User: The target is a DinB-like domain-containing protein from Bacillota: MSDNNDQNSIDSLRNALNFQFDISWQMLEIHLKGLENQECLWRPGSRGLHVVNQLGIWKADWLDSEDYDIGPPSIAWLTWHIIFWWSMVFDYSFGNGMLTREDIQWPGDMTVVREKIEQLHDDWKNRITTLSDKELLSCEKTKWPFEEKPLYELAAWLNLELMKNASEIGYCRFLYTSRKK

The starting design is a 74-residue minibinder: SEEEFLKKAEKEVDKAIKGEISKNSRYTLVEYLWDEIQRSKGNPEKAARLKKMLDRLLKSDPELADWFEDSYLD

The predicted pose of the binder on its target:
């Protein structure tokens, strides 16, 4: 009885995490549809996090605080940010843990950006689907962005980060459409 | 070298004006030129060449020019 209740609880946890992930992903897919460089490189304000080309290499802005006078980020920055935290999660939980923020470049073209984000999505979905219950409950692999938490809390955090960035992209797309009014 | 860099940039602008690069690439090229101009404030001759490249590109494409003005609010 106790073992069946524990298994049912873990199954329910997986179902809730997968449902939240799939919905958040669908939201991002909606907002990325038809998105091209013209829109993603548009800056909503005179200040804000953006991407910078240095000698043929696209690097993203970074600030240590989230003060409101930083300004709104561009969609290009938000797509880089998705690639950033997804790549970091993979590397620190399932790779060698050597990746740095500075290693992660913006691809320079929305076609390539979309392909990279789709690959990260597919890889993550496959990884989470194949994890054992023991691995899901383990604290051993949660090393970034936080440590010593069960892996399912990392998965929950990832769902929140995905939805947050997807919503920000969607809002920027509304701003872009309205920019000439 | 710096001269090789500037020649490559001019070649890309020439391609853009001739309609030989994608629409996405035109916006990327504008960002590239703008960023290099900002980095060249200590080198007026380089900055002037880059500004001429940007001006040529924007004059060739009114939609791109309108977008550029819109993106860099005063």
């Amino acid at each position: 009885m106790s073992d069946n209740n524990d298994q049912n609880s873990i199954d329910s946890l997986r179902n809730a995490l997968n449902f939240q992930f799939d919905i958040s992903w669908q939201m991002l897919e909606i907002h990325l549809k038809g998105l091209e460089n013209q829109e993603c490189l548009w800056r909503p304000g005179s200040r804000g996090l953006h991407v910078v080309n240095q000698l043929g290499i696209w690097k993203a802005d970074w600030l240590d605080s989230e003060d409101y006078d930083i300004g709104p980020p561009s969609i290009a920055w938000l797509t880089w940010h998705i690639i950033f935290w997804w790549s970091m999660v993979f590397d620190y939980s399932f790779g060698n843990g050597m990746l740095t923020r500075e290693d992660i470049q913006w691809p320079g073209d929305m076609t390539v950006v979309r392909e990279k984000i789709e690959q990260l999505h597919d890889d993550w979905k496959n990884r989470i689907t194949t994890l054992s219950d023991k691995e899901l409950l383990s604290c051993e692999k949660t090393k970034w962005p936080f440590e010593e938490k069960p892996l399912y809390e990392l998965a929950a955090w990832l769902n929140l980060e995905l939805m947050k960035n997807a919503s920000e992209i969607g809002y920027c797309r509304f701003l872009y459409t309205s920019r000439k009014k | 070298s710096e001269e090789e860099f500037l020649k490559k940039a001019e070649k890309e602008v020439d391609k853009a004006i001739k309609g030989e690069i994608s629409k996405n690439s035109r916006y990327t090229l504008v960002e590239y030129l703008w960023d290099e101009i900002q980095r060249s404030k200590g080198n007026p001759e380089k900055a002037a060449r880059l500004k001429k490249m940007l001006d040529r590109l924007l004059k060739s494409d009114p939609e791109l020019a309108d977008w550029f003005e819109d993106s860099y609010l005063d």

What is the site like?

Model: On the target, helical residues Asn37, Gln38, Leu41 and Arg179 lie alongside strand residues Val51 to Gln54 and Trp58, while loops supply Trp42, Arg43, Leu55 and Gly108. All structures and binding effects described here are computed predictions, not laboratory measurements.

User: What does Y27W/Y72R do to the binder?

Model: Tyr27 is in helix 2 and Tyr72 in helix 4. The starting design has no reliable placement on the target, so none of its residues has known contacts. Computed binding goes down, and this candidate cannot be placed either, which leaves the cause unclear.

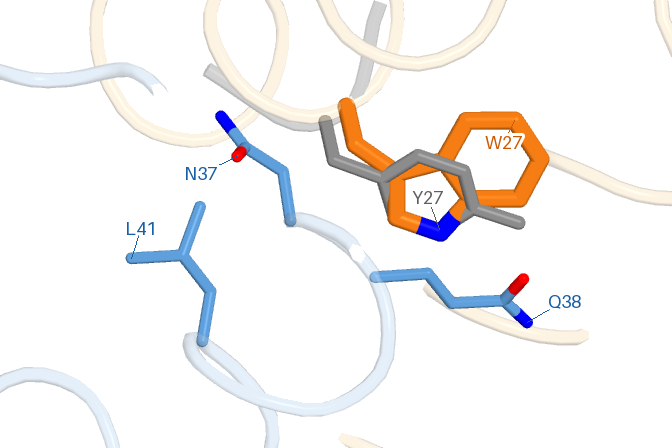
Y27W is shown with target Asn37, Gln38 and Leu41, with the old side chain gray, the new one orange and target residues blue. Dashes in these pictures mark polar contacts in a single prediction; only those that persist from model to model count as bonds in the text.

User: What about E31S/Y32D?

Model: These substitutions shorten two neighbors in helix 2 and shift a negative charge along by one position. Computed binding goes down, with no dependable pose to explain why.

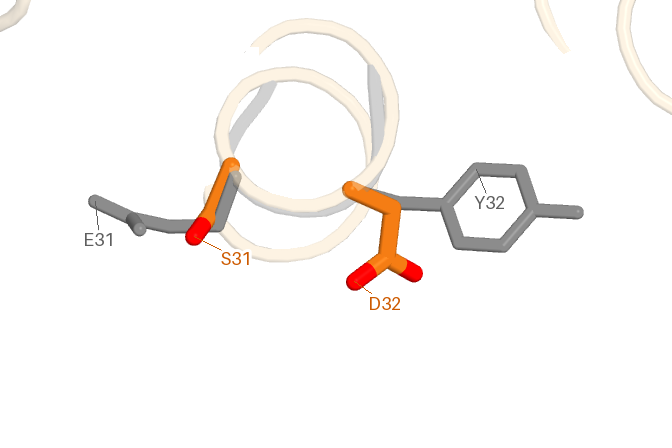
E31S/Y32D is shown with the old binder laid onto the new pose and no target residue near enough to draw.

User: And K23Q/E31N?

Model: Two charged residues in helix 2 become neutral amides. The candidate falls below the parent sequence in computed binding, and its position remains uncertain.

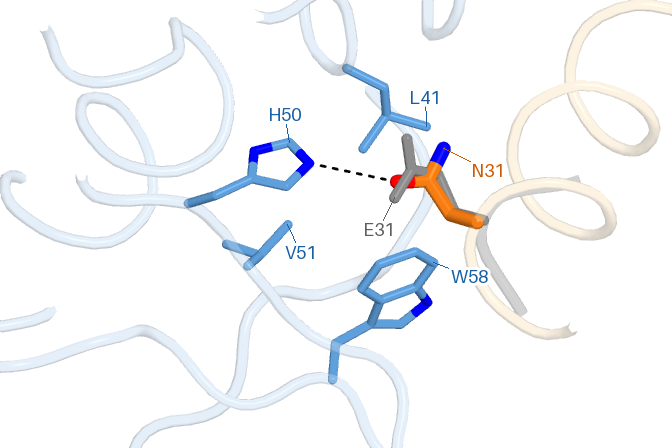
E31N is shown with target Leu41, His50, Val51 and Trp58.

User: How does T28Y fare?

Model: A small threonine in helix 2 gives way to a large aromatic side chain. Computed binding drops. Without a trustworthy interface, the added bulk cannot be singled out as the cause.

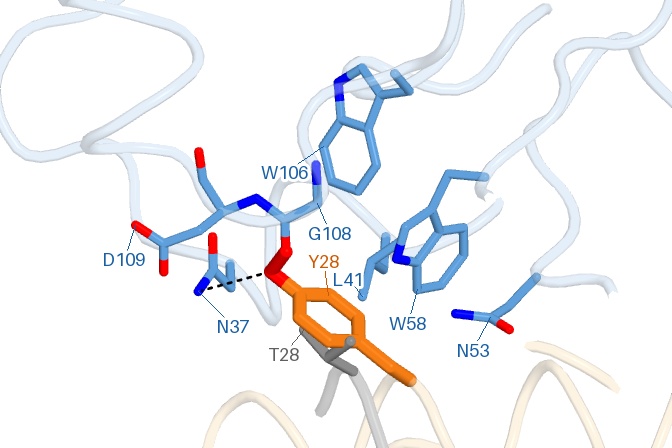
T28Y is shown among target residues including Asn37, Trp58, Trp106 and Gly108.

User: What happens with Y27T?

Model: The binder trades its ring at position 27 for a short, branched side chain, keeping a hydroxyl. This lowers computed binding, and no clear pose emerges.

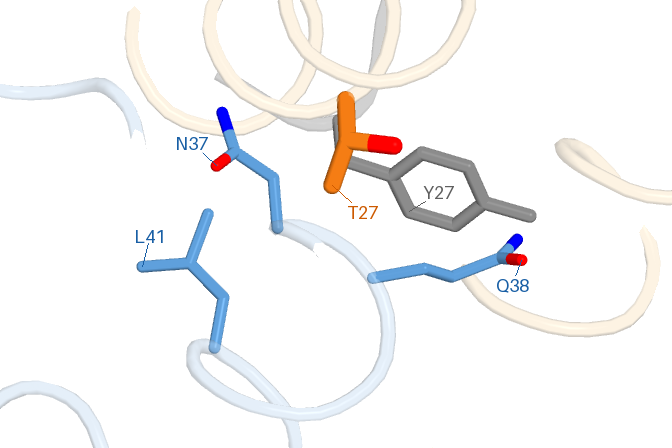
Y27T is shown with target Asn37, Gln38 and Leu41.

User: And K23Q/Y27P?

Model: Helix 2 loses a positive charge and a ring, and computed binding goes down. Proline may disturb the helix, though there are no reliable contacts to interpret.

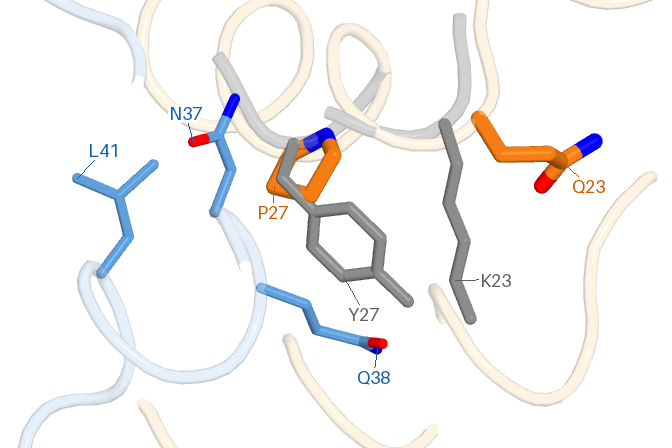
K23Q/Y27P is shown with target Asn37, Gln38 and Leu41.

User: What does R39E do?

Model: It reverses a charge in helix 2. Computed binding declines, and the pose is too uncertain to identify a charged partner.

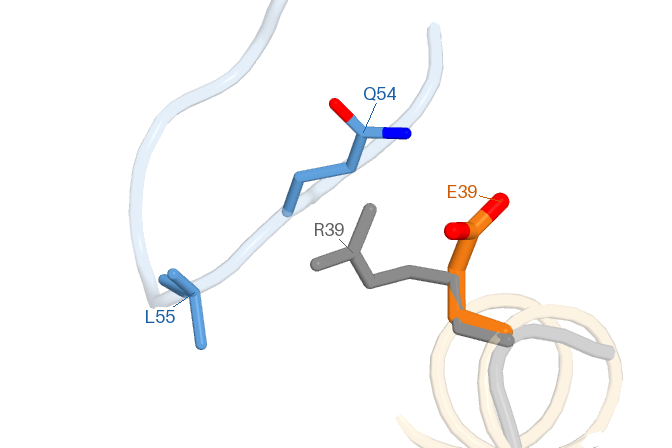
R39E is shown with target Gln54 and Leu55.

User: How about E63P?

Model: Proline replaces a glutamate in helix 4, restricting the backbone. Down goes computed binding, again with no settled interface to explain it.

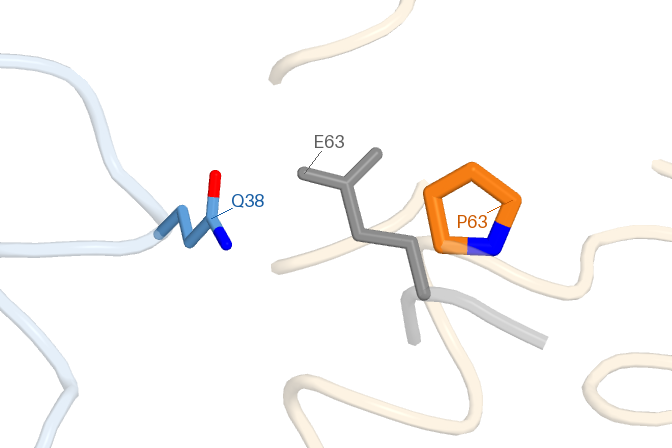
E63P is shown with target Gln38.

User: And D66G/S71G?

Model: Two polar side chains disappear from helix 4. Computed binding goes down, and the binder remains unplaced. The flexible glycines might loosen that helix.

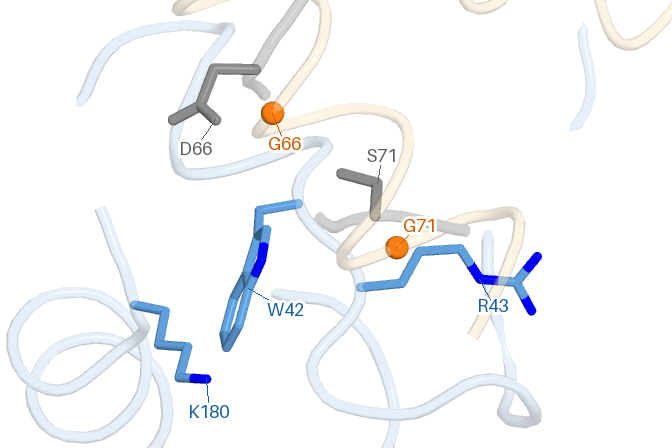
D66G/S71G is shown with target Trp42, Arg43 and Lys180.

User: What comes of Y27Q/D35Y?

Model: Helix 2 loses one tyrosine and gains another two turns along, in place of an aspartate. Computed binding is lower, with no credible pose to say why. The starting design is still the parent sequence.

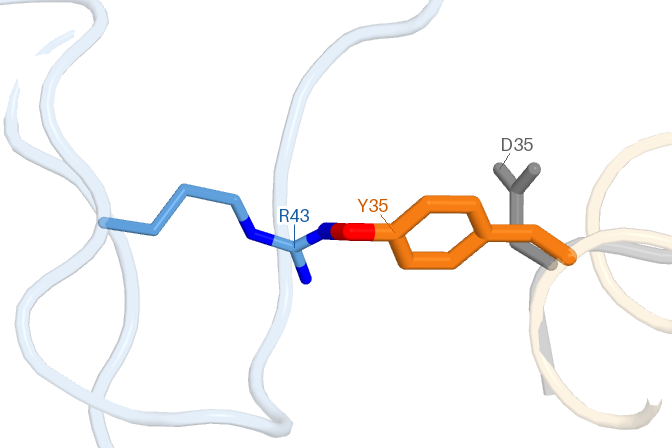
D35Y is shown with target Arg43, with the old binder laid onto the new pose.

User: What about F5I/T28N?

Model: Binder Phe5 in helix 1 and Thr28 in helix 2 have no assignable contacts beforehand. Computed binding goes up sharply, and this candidate becomes the parent sequence.

The binder now has a defined pose. Its Asn28 hydrogen-bonds to target Asn37 and the backbone of target Gly108 while resting against target Trp58. Binder Ile5 only grazes target Leu55. An amide can both donate and accept hydrogen bonds, so asparagine plausibly links these partners in a way that the shorter threonine and bulkier tyrosine cannot. The substitutions arrive together, however, so neither can take sole credit.

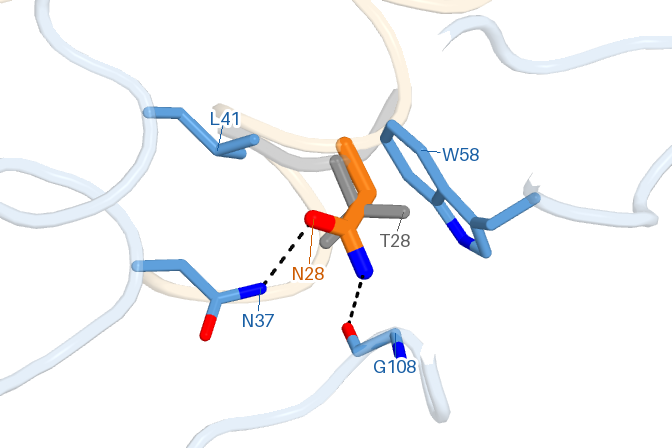
T28N is shown with target Asn37, Leu41, Trp58 and Gly108.

User: What does N28G/D70N do?

Model: Binder Asn28 touches target Asn37, Trp58 and Gly108, and binder Asp70 in helix 4 forms a salt bridge with target Arg179. Computed binding goes down steeply, so the parent sequence stays.

The defined pose is lost. Glycine has no side chain to make the amide's hydrogen bonds, and asparagine lacks the charge for a salt bridge. Either loss, or both, could be responsible.

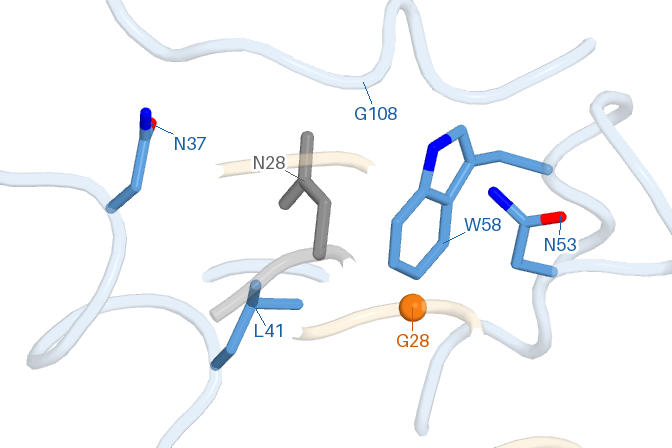
N28G is shown with target Asn37, Leu41, Asn53, Trp58 and Gly108.

User: How does E31V fare?

Model: Binder Glu31 in helix 2 lies against target Leu41 and Trp58 and hydrogen-bonds to target His50. With valine there, computed binding goes up by a large margin, and the substitution joins the parent sequence.

Val31 gives up the hydrogen bond but keeps both packing partners. A compact nonpolar side chain probably suits this greasy patch better than a carboxylate, which is costly to shield from water. Contacts also appear elsewhere: binder Glu36 hydrogen-bonds to the backbone of target Leu55, while target Trp42 gains a hydrogen bond with binder Asp70 and packing from binder Ser71.

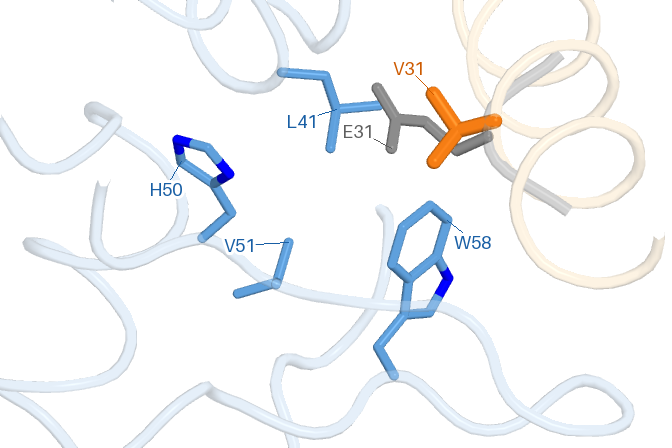
E31V is shown with target Leu41, His50, Val51 and Trp58.

User: And W67M?

Model: Binder Trp67 in helix 4 nestles against target Gln38, Leu41 and Trp42, and hydrogen-bonds to the backbone of that glutamine. Computed binding falls a long way, and the parent sequence keeps its tryptophan.

The candidate has no reliable pose. Methionine is hydrophobic too, but it offers neither the broad indole face nor the ring NH, which suggests that this spot needs shape or hydrogen bonding as well as greasiness.

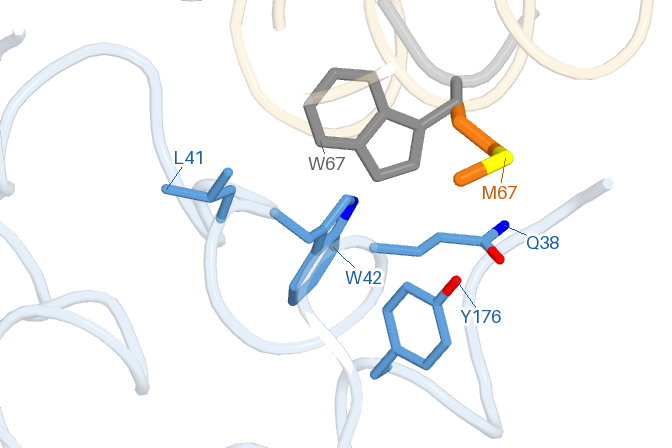
W67M is shown with target Gln38, Leu41, Trp42 and Tyr176, with the candidate laid onto the earlier design's pose.

User: What happens with Y32E?

Model: Binder Tyr32 in helix 2 leans on target Asn53. Computed binding is essentially unchanged, and the substitution is not carried forward.

Glu32 touches the same asparagine, while the hydrogen bond from binder Glu36 to the backbone of target Leu55 disappears. Neither that bond nor the aromatic ring seems essential.

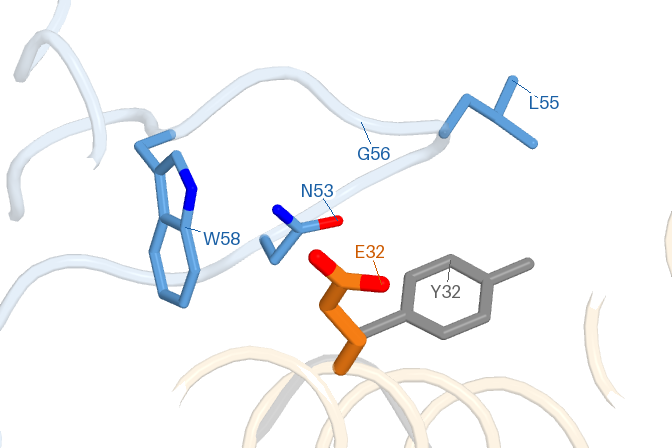
Y32E is shown with target Asn53, Leu55, Gly56 and Trp58.

User: And Y32A/M53I?

Model: Binder Tyr32 again starts against target Asn53, while the binder's own Met53, in helix 3, has no lasting contact with the target. Computed binding goes up, and both substitutions are kept.

Ala32 still meets target Asn53, and binder Ile53 makes no consistent target contact. Binder Ile5 now sits properly against target Leu55, whose backbone loses its hydrogen bond to binder Glu36. Alanine may steady helix 2 or allow a closer approach, and isoleucine may adjust the binder's internal packing, but their contributions cannot be separated.

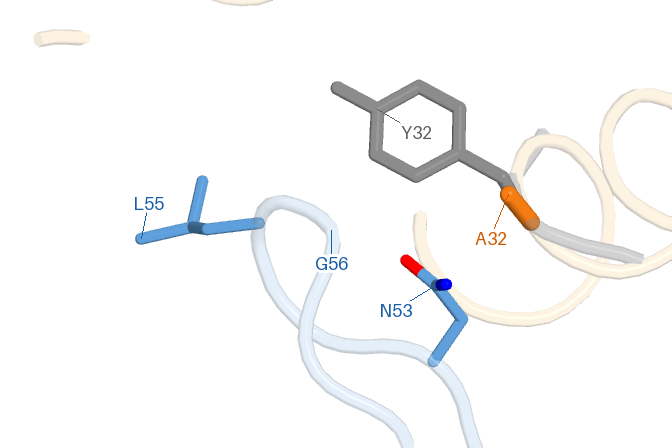
Y32A is shown with target Asn53, Leu55 and Gly56.

User: Which design comes out best overall?

Model: The best carries F5I/T28N/E31V/Y32A/M53I: SEEEILKKAEKEVDKAIKGEISKNSRYNLVVALWDEIQRSKGNPEKAARLKKILDRLLKSDPELADWFEDSYLD

Its computed binding is far above that of the starting design, and its interface is predicted with confidence.

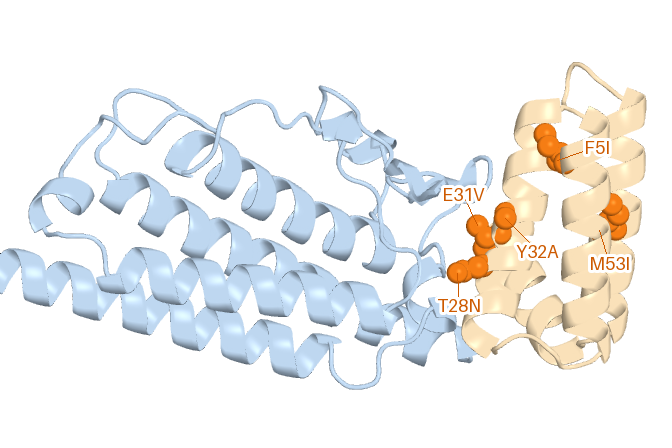
The whole final complex is shown with the target pale blue, the binder pale orange and side chains that differ from the start as orange spheres.

User: So what does this target want from a binder?

Model: The predictions favor an interface carried by binder helices 2 and 4, with nonpolar packing surrounded by hydrogen bonds. The clearest preferences, each shown by a single substitution, are a compact hydrophobic residue at 31 against target Leu41 and Trp58, and tryptophan at 67 against target Gln38, Leu41 and Trp42. Paired substitutions support a small amide at 28 linking target Asn37 and Gly108, isoleucine at 5 beside target Leu55, and alanine at the tolerant position 32 together with isoleucine at 53.

Around these, binder Lys23 and Tyr27 hydrogen-bond to target Gln38, and binder Asn24 to target Glu36 and the Asn37 backbone. Binder Asp35 forms a salt bridge with target Arg43, binder Arg39 reaches the backbone of target Asn53, and binder Ser71 and Tyr72 engage the target stretch from Leu41 to Arg43. These polar groups look worth keeping, although none is varied in a parent sequence with a defined pose.

The predictions argue against glutamate at binder position 31, methionine at 67, and removing the amide at 28 together with the charge at 70. Proline or glycine in the two interface helices is also best avoided, since every candidate introducing them has lower computed binding.